Interface edits in a nanobody designed against a Rhizoctonia solani lectin domain

Target, a CCL2-like lectin domain-containing protein from Rhizoctonia solani: MPELYPSNGTYIIYNRVLSPNGKQLAMTFNGNGQSITATPLNAQDTKQQWVVQRYGPGRTGGSVYEIKPVENRNLEAGGSNNGTIVTIPVGSYVFSIYQHDTGYLIKNGDRRYPWALSPAAGGSSVIASSDSADEKQRWWFQPV

Starting nanobody (VHH): EVQLVESGGGLVQAGGSLRLSCVASGIDIEDSRNAWYRQPPGNERDWVATIKTDKTIYADSVKGRFTVSRDNAKNTLYLQMNSLEPEDTATYYCWDLDHEIWGQGTLVTVSS

Predicted complex (target, then binder):
């Protein structure tokens, strides 16, 4: 069984839903202040690699995480005014990550707004959305 | 040896206030990254607040009501809880990220 809560580590994080041409869509770092986007998975692309660190004891429910791009660990994933997920200087955000139904959810710290693609297409921004059963709100975590 | 000890819990009526303490020994609280969690009866532990460097991030359910502070001279982390609601009833734990340890917890009961 996959872990209910991910261990600390470095991951490629990709959406449950494929692009229209059948490609896995991985979270991609684009630089300070920029949106996290979904691009076709390329295991050699360090822009698609994320350090996931727990701010809580391992294997305890309700733990929160920070998510940092491998290419610049002085940055972290965070929210923005227009609902996109961006990378910004560390210190402002934590997220809940847990396994549910067909994949992992990534949500704000108190589990109200899952990360999603809308649409599941190359170049789409990752957004915070309303909670639903939509598979575009489900992610897989592949250890690097 | 590194220890965290929570105290200050008790019975309080809705609308009331409590201040919880987390006393650290074996580390300097000023240099630590910490969190407060709570475990309601019969439920999993829920995140309350995370203290990164000098910024504190709160769960939406407690924003504006709960405040974290430090007293470096006493090596103590505080959780000031105001406008308490029955849903805040839980055992409260402080946690240190850098040493991966819990305190023993302190029970807060909020009655109607």
């Amino acid at each position: 069984m996959p872990e209910l809560y991910p261990s600390n580590g470095t991951y490629i994080i990709y959406n449950r839903v494929l692009s229209p041409n059948g490609k896995q869509l991985a979270m991609t770092f684009n630089g300070n202040g920029q949106s996290i986007t979904a691009t076709p998975l390329n295991a050699q692309d360090t822009k698609q690699q994320w350090v996931v660190q727990r701010y809580g004891p391992g294997r305890t429910g309700g733990s929160v995480y920070e998510i940092k791009p491998v290419e610049n660990r002085n940055l972290e994933a965070g929210g923005s005014n227009n609902g996109t997920i961006v990378t910004i200087p560390v210190g402002s955000y934590v997220f809940s990550i847990y396994q549910h139904d067909t994949g992992y959810l990534i949500k704000n710290g108190d589990r109200r707004y899952p990360w999603a693609l809308s649409p599941a297409a190359g170049g789409s921004s990752v957004i915070a959305s309303s909670d639903s059963a939509d598979e575009k709100q489900r992610w897989w975590f592949q250890p690097v | 040896e590194v220890q965290l000890v929570e105290s200050g819990g008790g019975l309080v009526q809705a609308g009331g206030s409590l201040r919880l303490s987390c006393v650290a020994s074996g580390i300097d609280i000023e240099d630590s990254r910490n969190a407060w969690y709570r475990q309601p009866p019969g439920n999993e532990r829920d995140w309350v607040a995370t203290i990164k460097t000098d910024k504190t991030i709160y769960a939406d359910s407690v924003k504006g009501r709960f405040t974290v502070s430090r007293d470096n001279a006493k090596n103590t982390l505080y959780l000031q809880m105001n406008s308490l609601e029955p849903e805040d009833t839980a055992t409260y734990y402080c946690w240190d990220l850098d040493h991966e340890i819990w305190g023993q917890g302190t029970l807060v009961t909020v009655s109607s």

The site on the target comprised a strand bearing Tyr55, Gly56 and Pro57, the hydrophobic side chains of Val64 and Val94, the acidic pair Glu66 and Glu76, and loops around Ser92 and Asp110. The starting nanobody met this surface with all three CDRs and several framework residues. Numbering ran sequentially along each chain and followed no antibody scheme. All structures and binding effects were computed, so however plausible, they remain unmeasured predictions. Each step edited the incumbent, the best design up to that point, and was compared with it.

1. The CDR1 edit p.Arg33Met gave a predicted loss of affinity. Binder Arg33 had rested against target Tyr55, whereas the methionine variant could not be placed reliably. A cationic side chain can interact favorably with an aromatic ring, and neutral methionine may have forfeited that attraction.

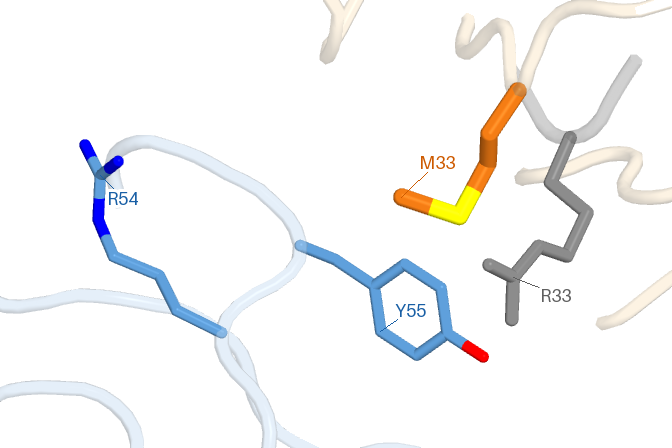
The p.Arg33Met edit, with the old side chain in gray, the new one in orange, and target Arg54 and Tyr55 in blue. These views use one predicted model apiece and draw its polar contacts as dashes; only those that persist from model to model count as bonds in the text.

2. With p.Arg33Tyr/p.Ala59Phe/p.Leu97Phe, one edit in each CDR, the modelled interaction became weaker. Binder Arg33 and Leu97 had both lain against target Tyr55, while Ala59 had only grazed target Asp110. No dependable binding geometry emerged. Three new rings may have crowded the interface, but their effects could not be separated.

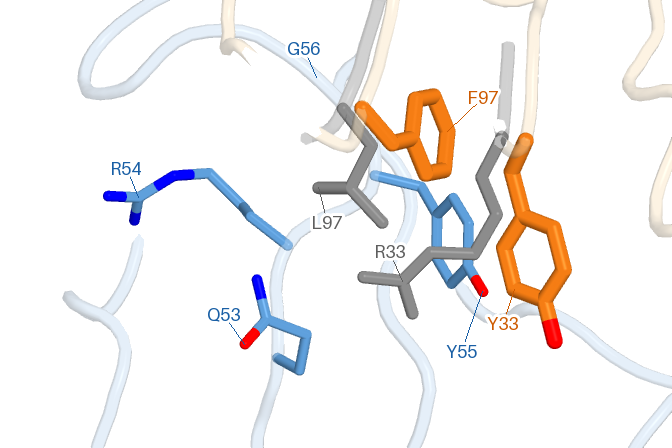
The p.Leu97Phe and p.Arg33Tyr edits, overlaid on the earlier pose, near target Gln53, Arg54, Tyr55 and Gly56.

3. Predicted affinity decreased after p.Trp95Ile in CDR3. The tryptophan had covered target Tyr55, Gly56 and Pro57, and the variant's placement was uncertain. A broad, flat indole suits the exposed backbone of a glycine and the ring of a proline, a stretch that isoleucine probably could not span.

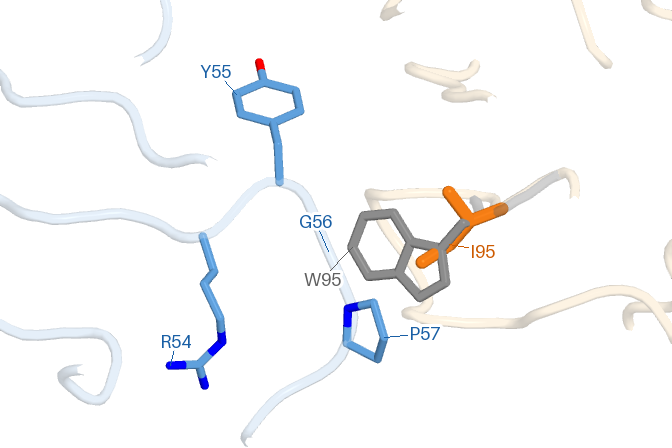
The p.Trp95Ile edit, overlaid on the earlier pose, beside target Arg54 through Pro57.

4. The CDR2 edit p.Thr50Ile produced a large predicted gain, and the variant became the incumbent. Thr50 had touched target Tyr55 and Val94; isoleucine kept both and also reached target Val64. Exchanging a hydroxyl for a larger hydrocarbon group plausibly filled this hydrophobic patch better. In the framework, binder Asp46 gained a salt bridge to target Arg111, and binder Trp47 a hydrogen bond to the backbone of target Gly109.

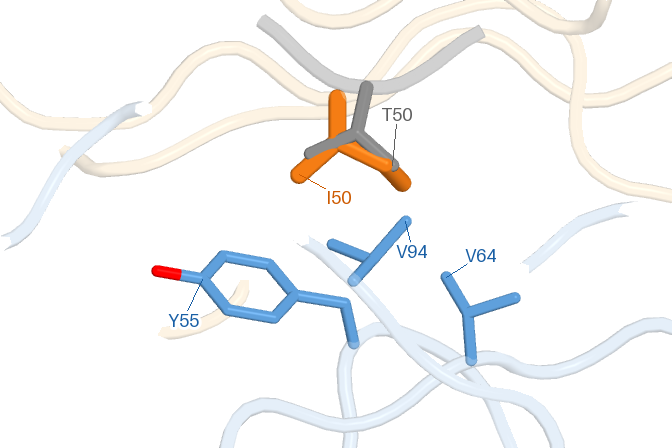
The p.Thr50Ile edit with target Tyr55, Val64 and Val94.

5. The combination p.Ile57Tyr/p.Ala59Gln/p.Leu97Asn weakened the modelled interaction. In CDR2, Tyr57 retained the isoleucine's contacts with target Ser92, Tyr93 and Val94, adding target Gly91 and a hydrogen bond to Glu66. Binder Asn97 stayed against target Tyr55 and hydrogen-bonded to the backbone of Arg54 and Gly56, while binder position 59 remained marginal. However, binder Lys52 lost its salt bridge to target Glu76, and binder Ile50 lost contact with target Val94. These disturbances may have outweighed the new bonds.

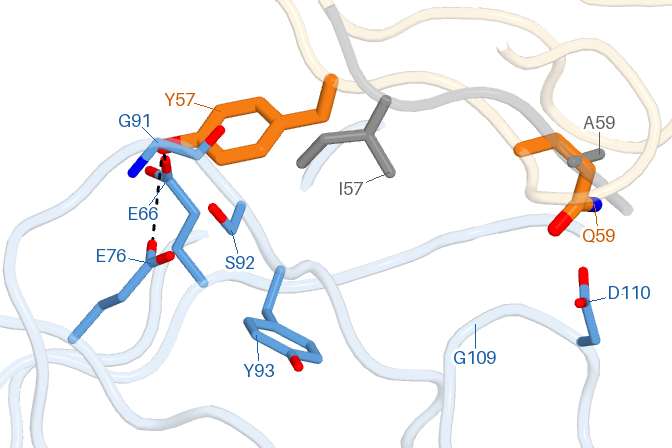
The p.Ile57Tyr and p.Ala59Gln edits amid target residues including Glu66, Glu76, Ser92 and Asp110.

6. A large predicted loss followed p.Ile57Phe. Isoleucine had fitted against the target loop from Ser92 to Val94, but phenylalanine left the complex without a trustworthy arrangement. Both are hydrophobic, so the bulk or shape of the ring was the likelier problem.

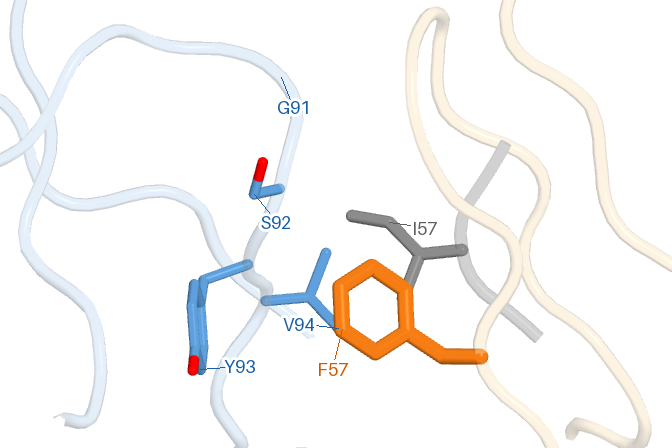
The p.Ile57Phe edit beside target Gly91 through Val94.

7. Predicted affinity decreased sharply with p.Lys52Met/p.Lys55Trp/p.Leu97Tyr. Lys52, in CDR2, had formed salt bridges to target Glu66 and Glu76 and a hydrogen bond to the backbone of target Tyr93. Binder Lys55 had touched target Gly91, and binder Leu97 target Tyr55. The variant had no reliable placement. Removing the charge that faced the acidic pair was a plausible cause, although either new aromatic residue could have contributed.

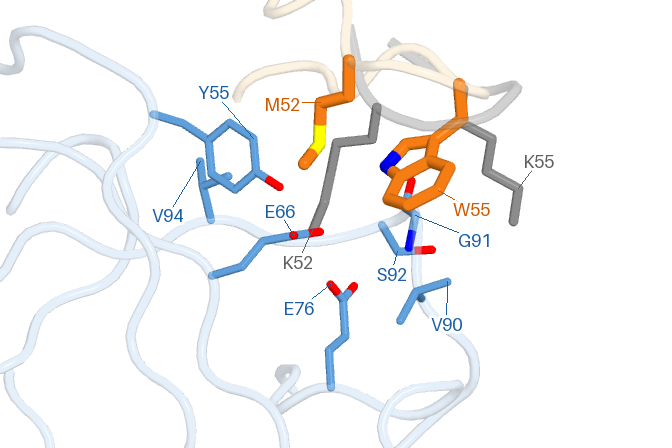
The p.Lys52Met and p.Lys55Trp edits near target residues including Tyr55, Glu66, Glu76 and Gly91.

8. The single edit p.Lys52Asn made the modelled interaction much weaker. Asparagine hydrogen-bonded to target Tyr55 and Glu66, but both salt bridges and the bond to the target Tyr93 backbone disappeared. A short, neutral amide apparently could not replace the reach and charge of lysine.

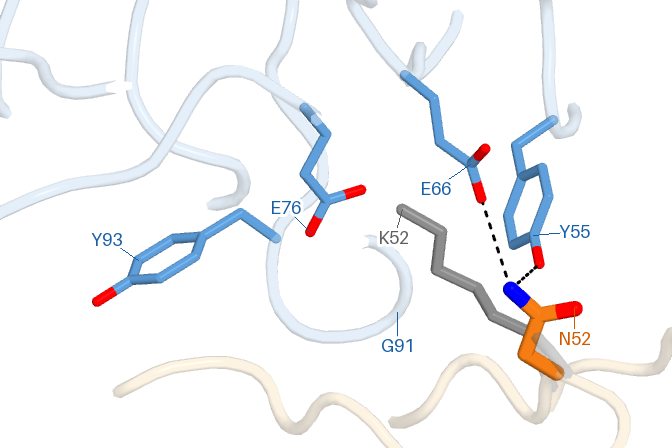
The p.Lys52Asn edit with target Tyr55, Glu66, Glu76, Gly91 and Tyr93.

9. With p.Ile57Val, predicted affinity increased, and the edit was carried forward alongside Ile50. Valine touched the same target residues as isoleucine, namely Ser92, Tyr93 and Val94, so the contacts did not explain the gain. Being one carbon smaller, it may have sat more comfortably against the loop.

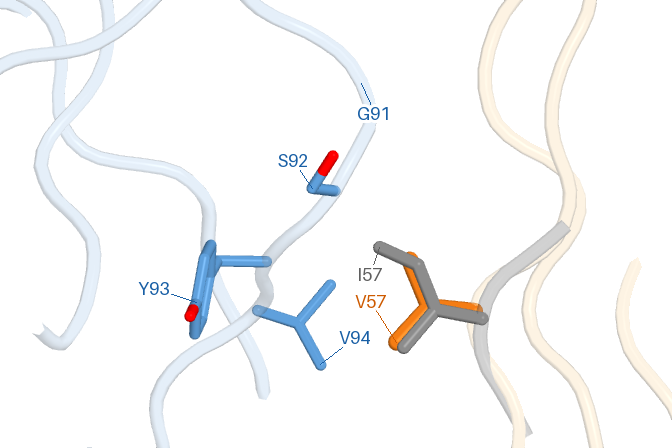
The p.Ile57Val edit beside target Gly91 through Val94.

10. The edits p.Lys52Tyr/p.Val57Thr/p.Glu100Arg brought a large predicted loss. They removed the lysine that bridged target Glu66 and Glu76, put a hydroxyl where valine had met the target Ser92 loop, and reversed the charge of CDR3 Glu100, which had paired with target Arg54. Each was a conceivable liability, but the complex was too uncertain to interpret and no single edit could be blamed.

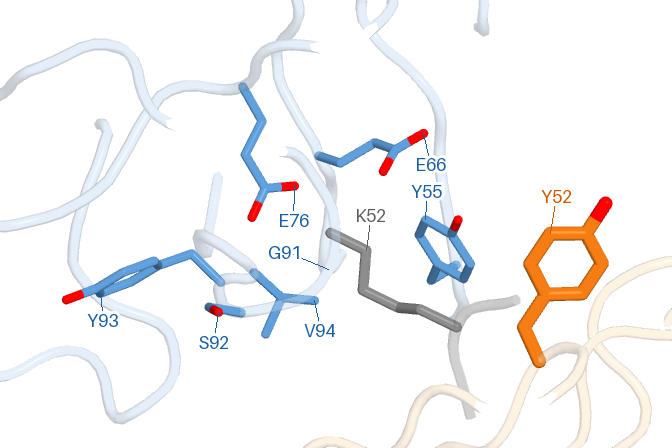
The p.Lys52Tyr edit, overlaid on the earlier pose, near target residues including Tyr55, Glu66 and Glu76.

11. The modelled interaction grew stronger with p.Leu97Val/p.Asp98Lys/p.His99Ser, and all three CDR3 edits entered the incumbent. Leu97 had contacted target Arg54 and Tyr55; valine kept only the tyrosine, against which binder Arg33 now settled again. Binder positions 98 and 99 made no persistent target contact before or after. The benefit may have come from loop shape or charge, and could not be assigned to one edit.

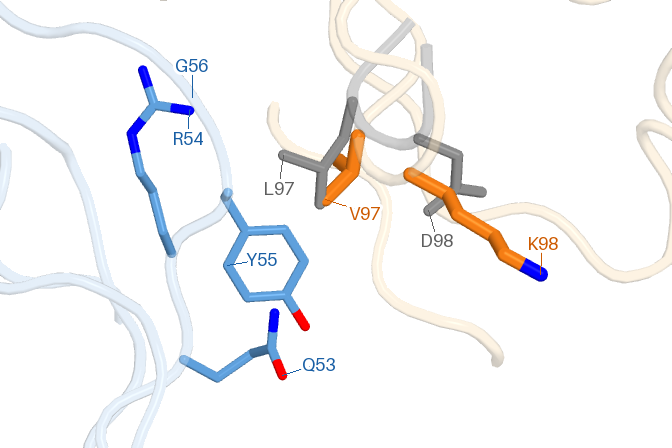
The p.Leu97Val and p.Asp98Lys edits with target Gln53 through Gly56.

12. The edit p.Lys52Leu greatly decreased predicted affinity. Leucine preserved the contacts with target Tyr55 and Gly91 but offered nothing to target Glu66, Glu76 or the Tyr93 backbone. Binder Glu44 and Asp46 also lost contact with target Arg59. Together with step 8, this suggested that neither hydrophobic contact nor neutral hydrogen bonding could stand in for the charged amine.

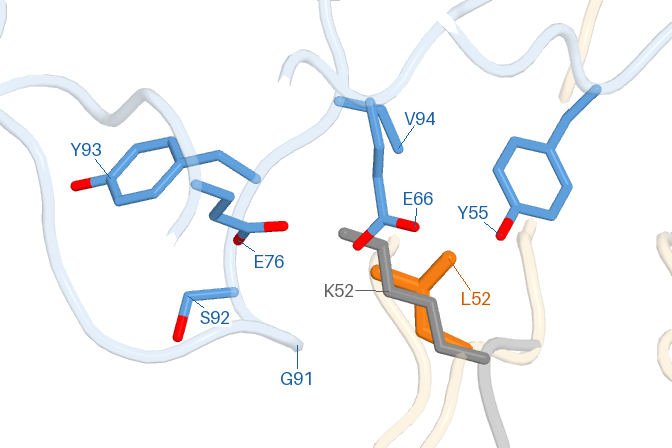
The p.Lys52Leu edit among target residues including Tyr55, Glu66, Glu76 and Gly91.

13. For p.Arg33Phe/p.Lys52Arg/p.Glu100Leu, the outcome was a large predicted loss. Binder Arg52 reproduced the lysine's contacts, including both salt bridges, and added a hydrogen bond to target Tyr55. Binder Phe33, however, lost the contact with that tyrosine, and binder Leu100 lost the salt bridge to target Arg54. Those losses may have driven the result, though arginine at position 52 was never tested alone.

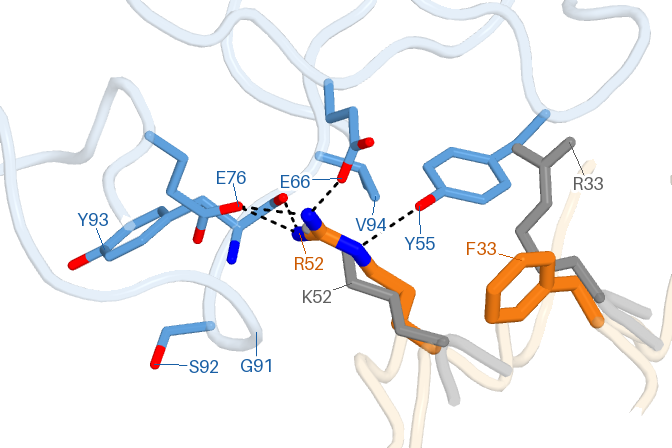
The p.Lys52Arg and p.Arg33Phe edits near target residues including Tyr55, Glu66, Glu76 and Tyr93.

14. Under p.Val57Ile, the modelled interaction weakened. Contacts with target Ser92, Tyr93 and Val94 were again unchanged and offered no explanation. The reversal agreed with step 9, indicating that the preference for valine persisted with the edited CDR3.

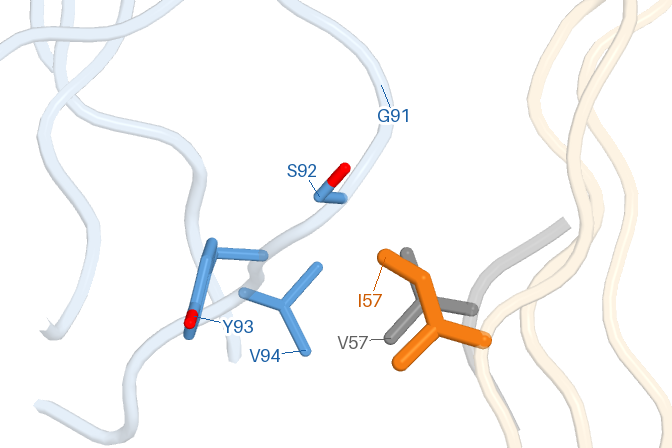
The p.Val57Ile edit beside target Gly91 through Val94.

15. Predicted affinity fell steeply with p.Val97Asp. Valine had leaned on target Tyr55, whereas aspartate only brushed target Gln53 and Arg54, forming no salt bridge. Binder Tyr37 also moved its hydrogen bond from the backbone of target Pro57 to that of Tyr55. A carboxylate is costly to remove from water and was probably ill suited to a place beside the aromatic ring.

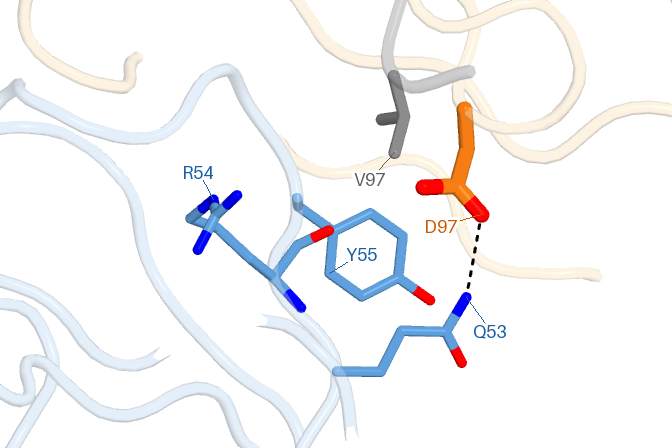
The p.Val97Asp edit with target Gln53, Arg54 and Tyr55.

16. The edit p.Arg33Lys left predicted affinity essentially unchanged, and the incumbent kept arginine. Lysine lay against target Tyr55 as arginine had, and binder Glu44 gained a backbone hydrogen bond to target Arg59. Set beside the methionine of step 1, this suggested that positive charge mattered more here than which residue supplied it.

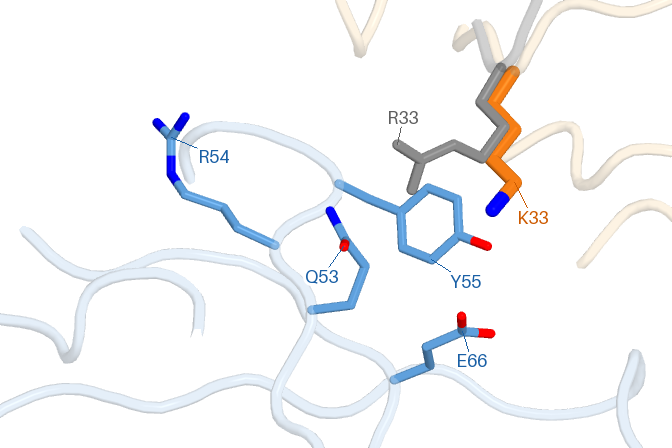
The p.Arg33Lys edit with target Gln53, Arg54, Tyr55 and Glu66.

17. After p.Arg33Tyr/p.Val57Lys/p.Trp95Ala, the modelled interaction was far weaker. The edits removed the cation beside target Tyr55, placed a long, charged chain where valine had met the target Ser92 loop, and deleted the indole that had covered target Gly56 and Pro57 and hydrogen-bonded to the Tyr55 backbone. The variant could not be positioned with confidence. Earlier single edits had shown all three positions to be sensitive, so each may have contributed.

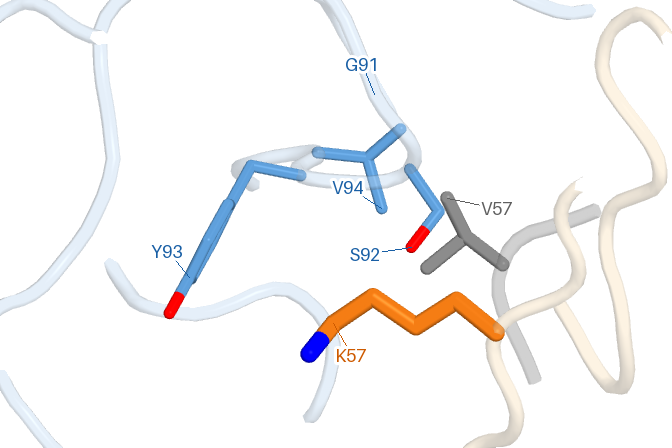
The p.Val57Lys edit beside target Gly91 through Val94.

The best design overall arose in step 11. It carried p.Thr50Ile/p.Ile57Val/p.Leu97Val/p.Asp98Lys/p.His99Ser and showed a large predicted gain over the start, with a confidently modelled interface.

Final nanobody: EVQLVESGGGLVQAGGSLRLSCVASGIDIEDSRNAWYRQPPGNERDWVAIIKTDKTVYADSVKGRFTVSRDNAKNTLYLQMNSLEPEDTATYYCWDVKSEIWGQGTLVTVSS

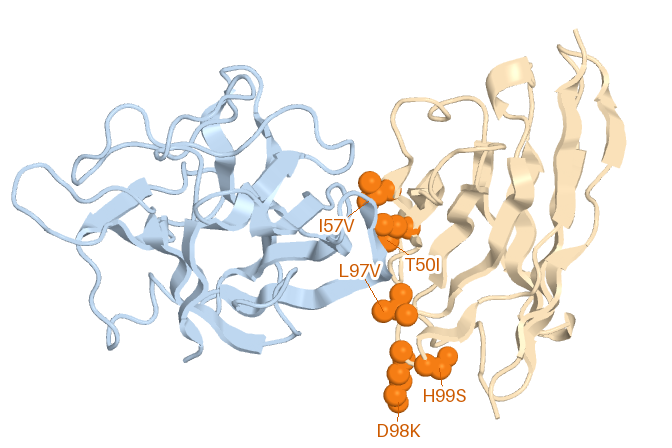
The whole final complex, with the target in pale blue, the binder in pale orange and the side chains that differ from the start as orange spheres.

Taken together, the predictions favored a binder that surrounded target Tyr55 and supplied a positive charge to target Glu66 and Glu76. In CDR2, this meant hydrophobic Ile50 against target Tyr55, Val64 and Val94, long, cationic Lys52 at the acidic pair, and compact Val57 against the target Ser92 loop. Along the target Tyr55 strand, the preferred binder residues were arginine or lysine at 33, a broad tryptophan at 95 and an aliphatic side chain such as valine at 97. Binder Tyr37, Trp47 and Trp102 added aromatic contacts, and binder Asp46 and Glu100 paired with target Arg111 and Arg54, respectively, although none of these was tested alone.

The predictions disfavored neutral residues at binder position 52, aromatic rings at 57, a smaller side chain at 95, aspartate at 97 and loss of the positive charge at 33. New hydrogen bonds brought no predicted benefit in variants that gave up a salt bridge to the target's acidic pair.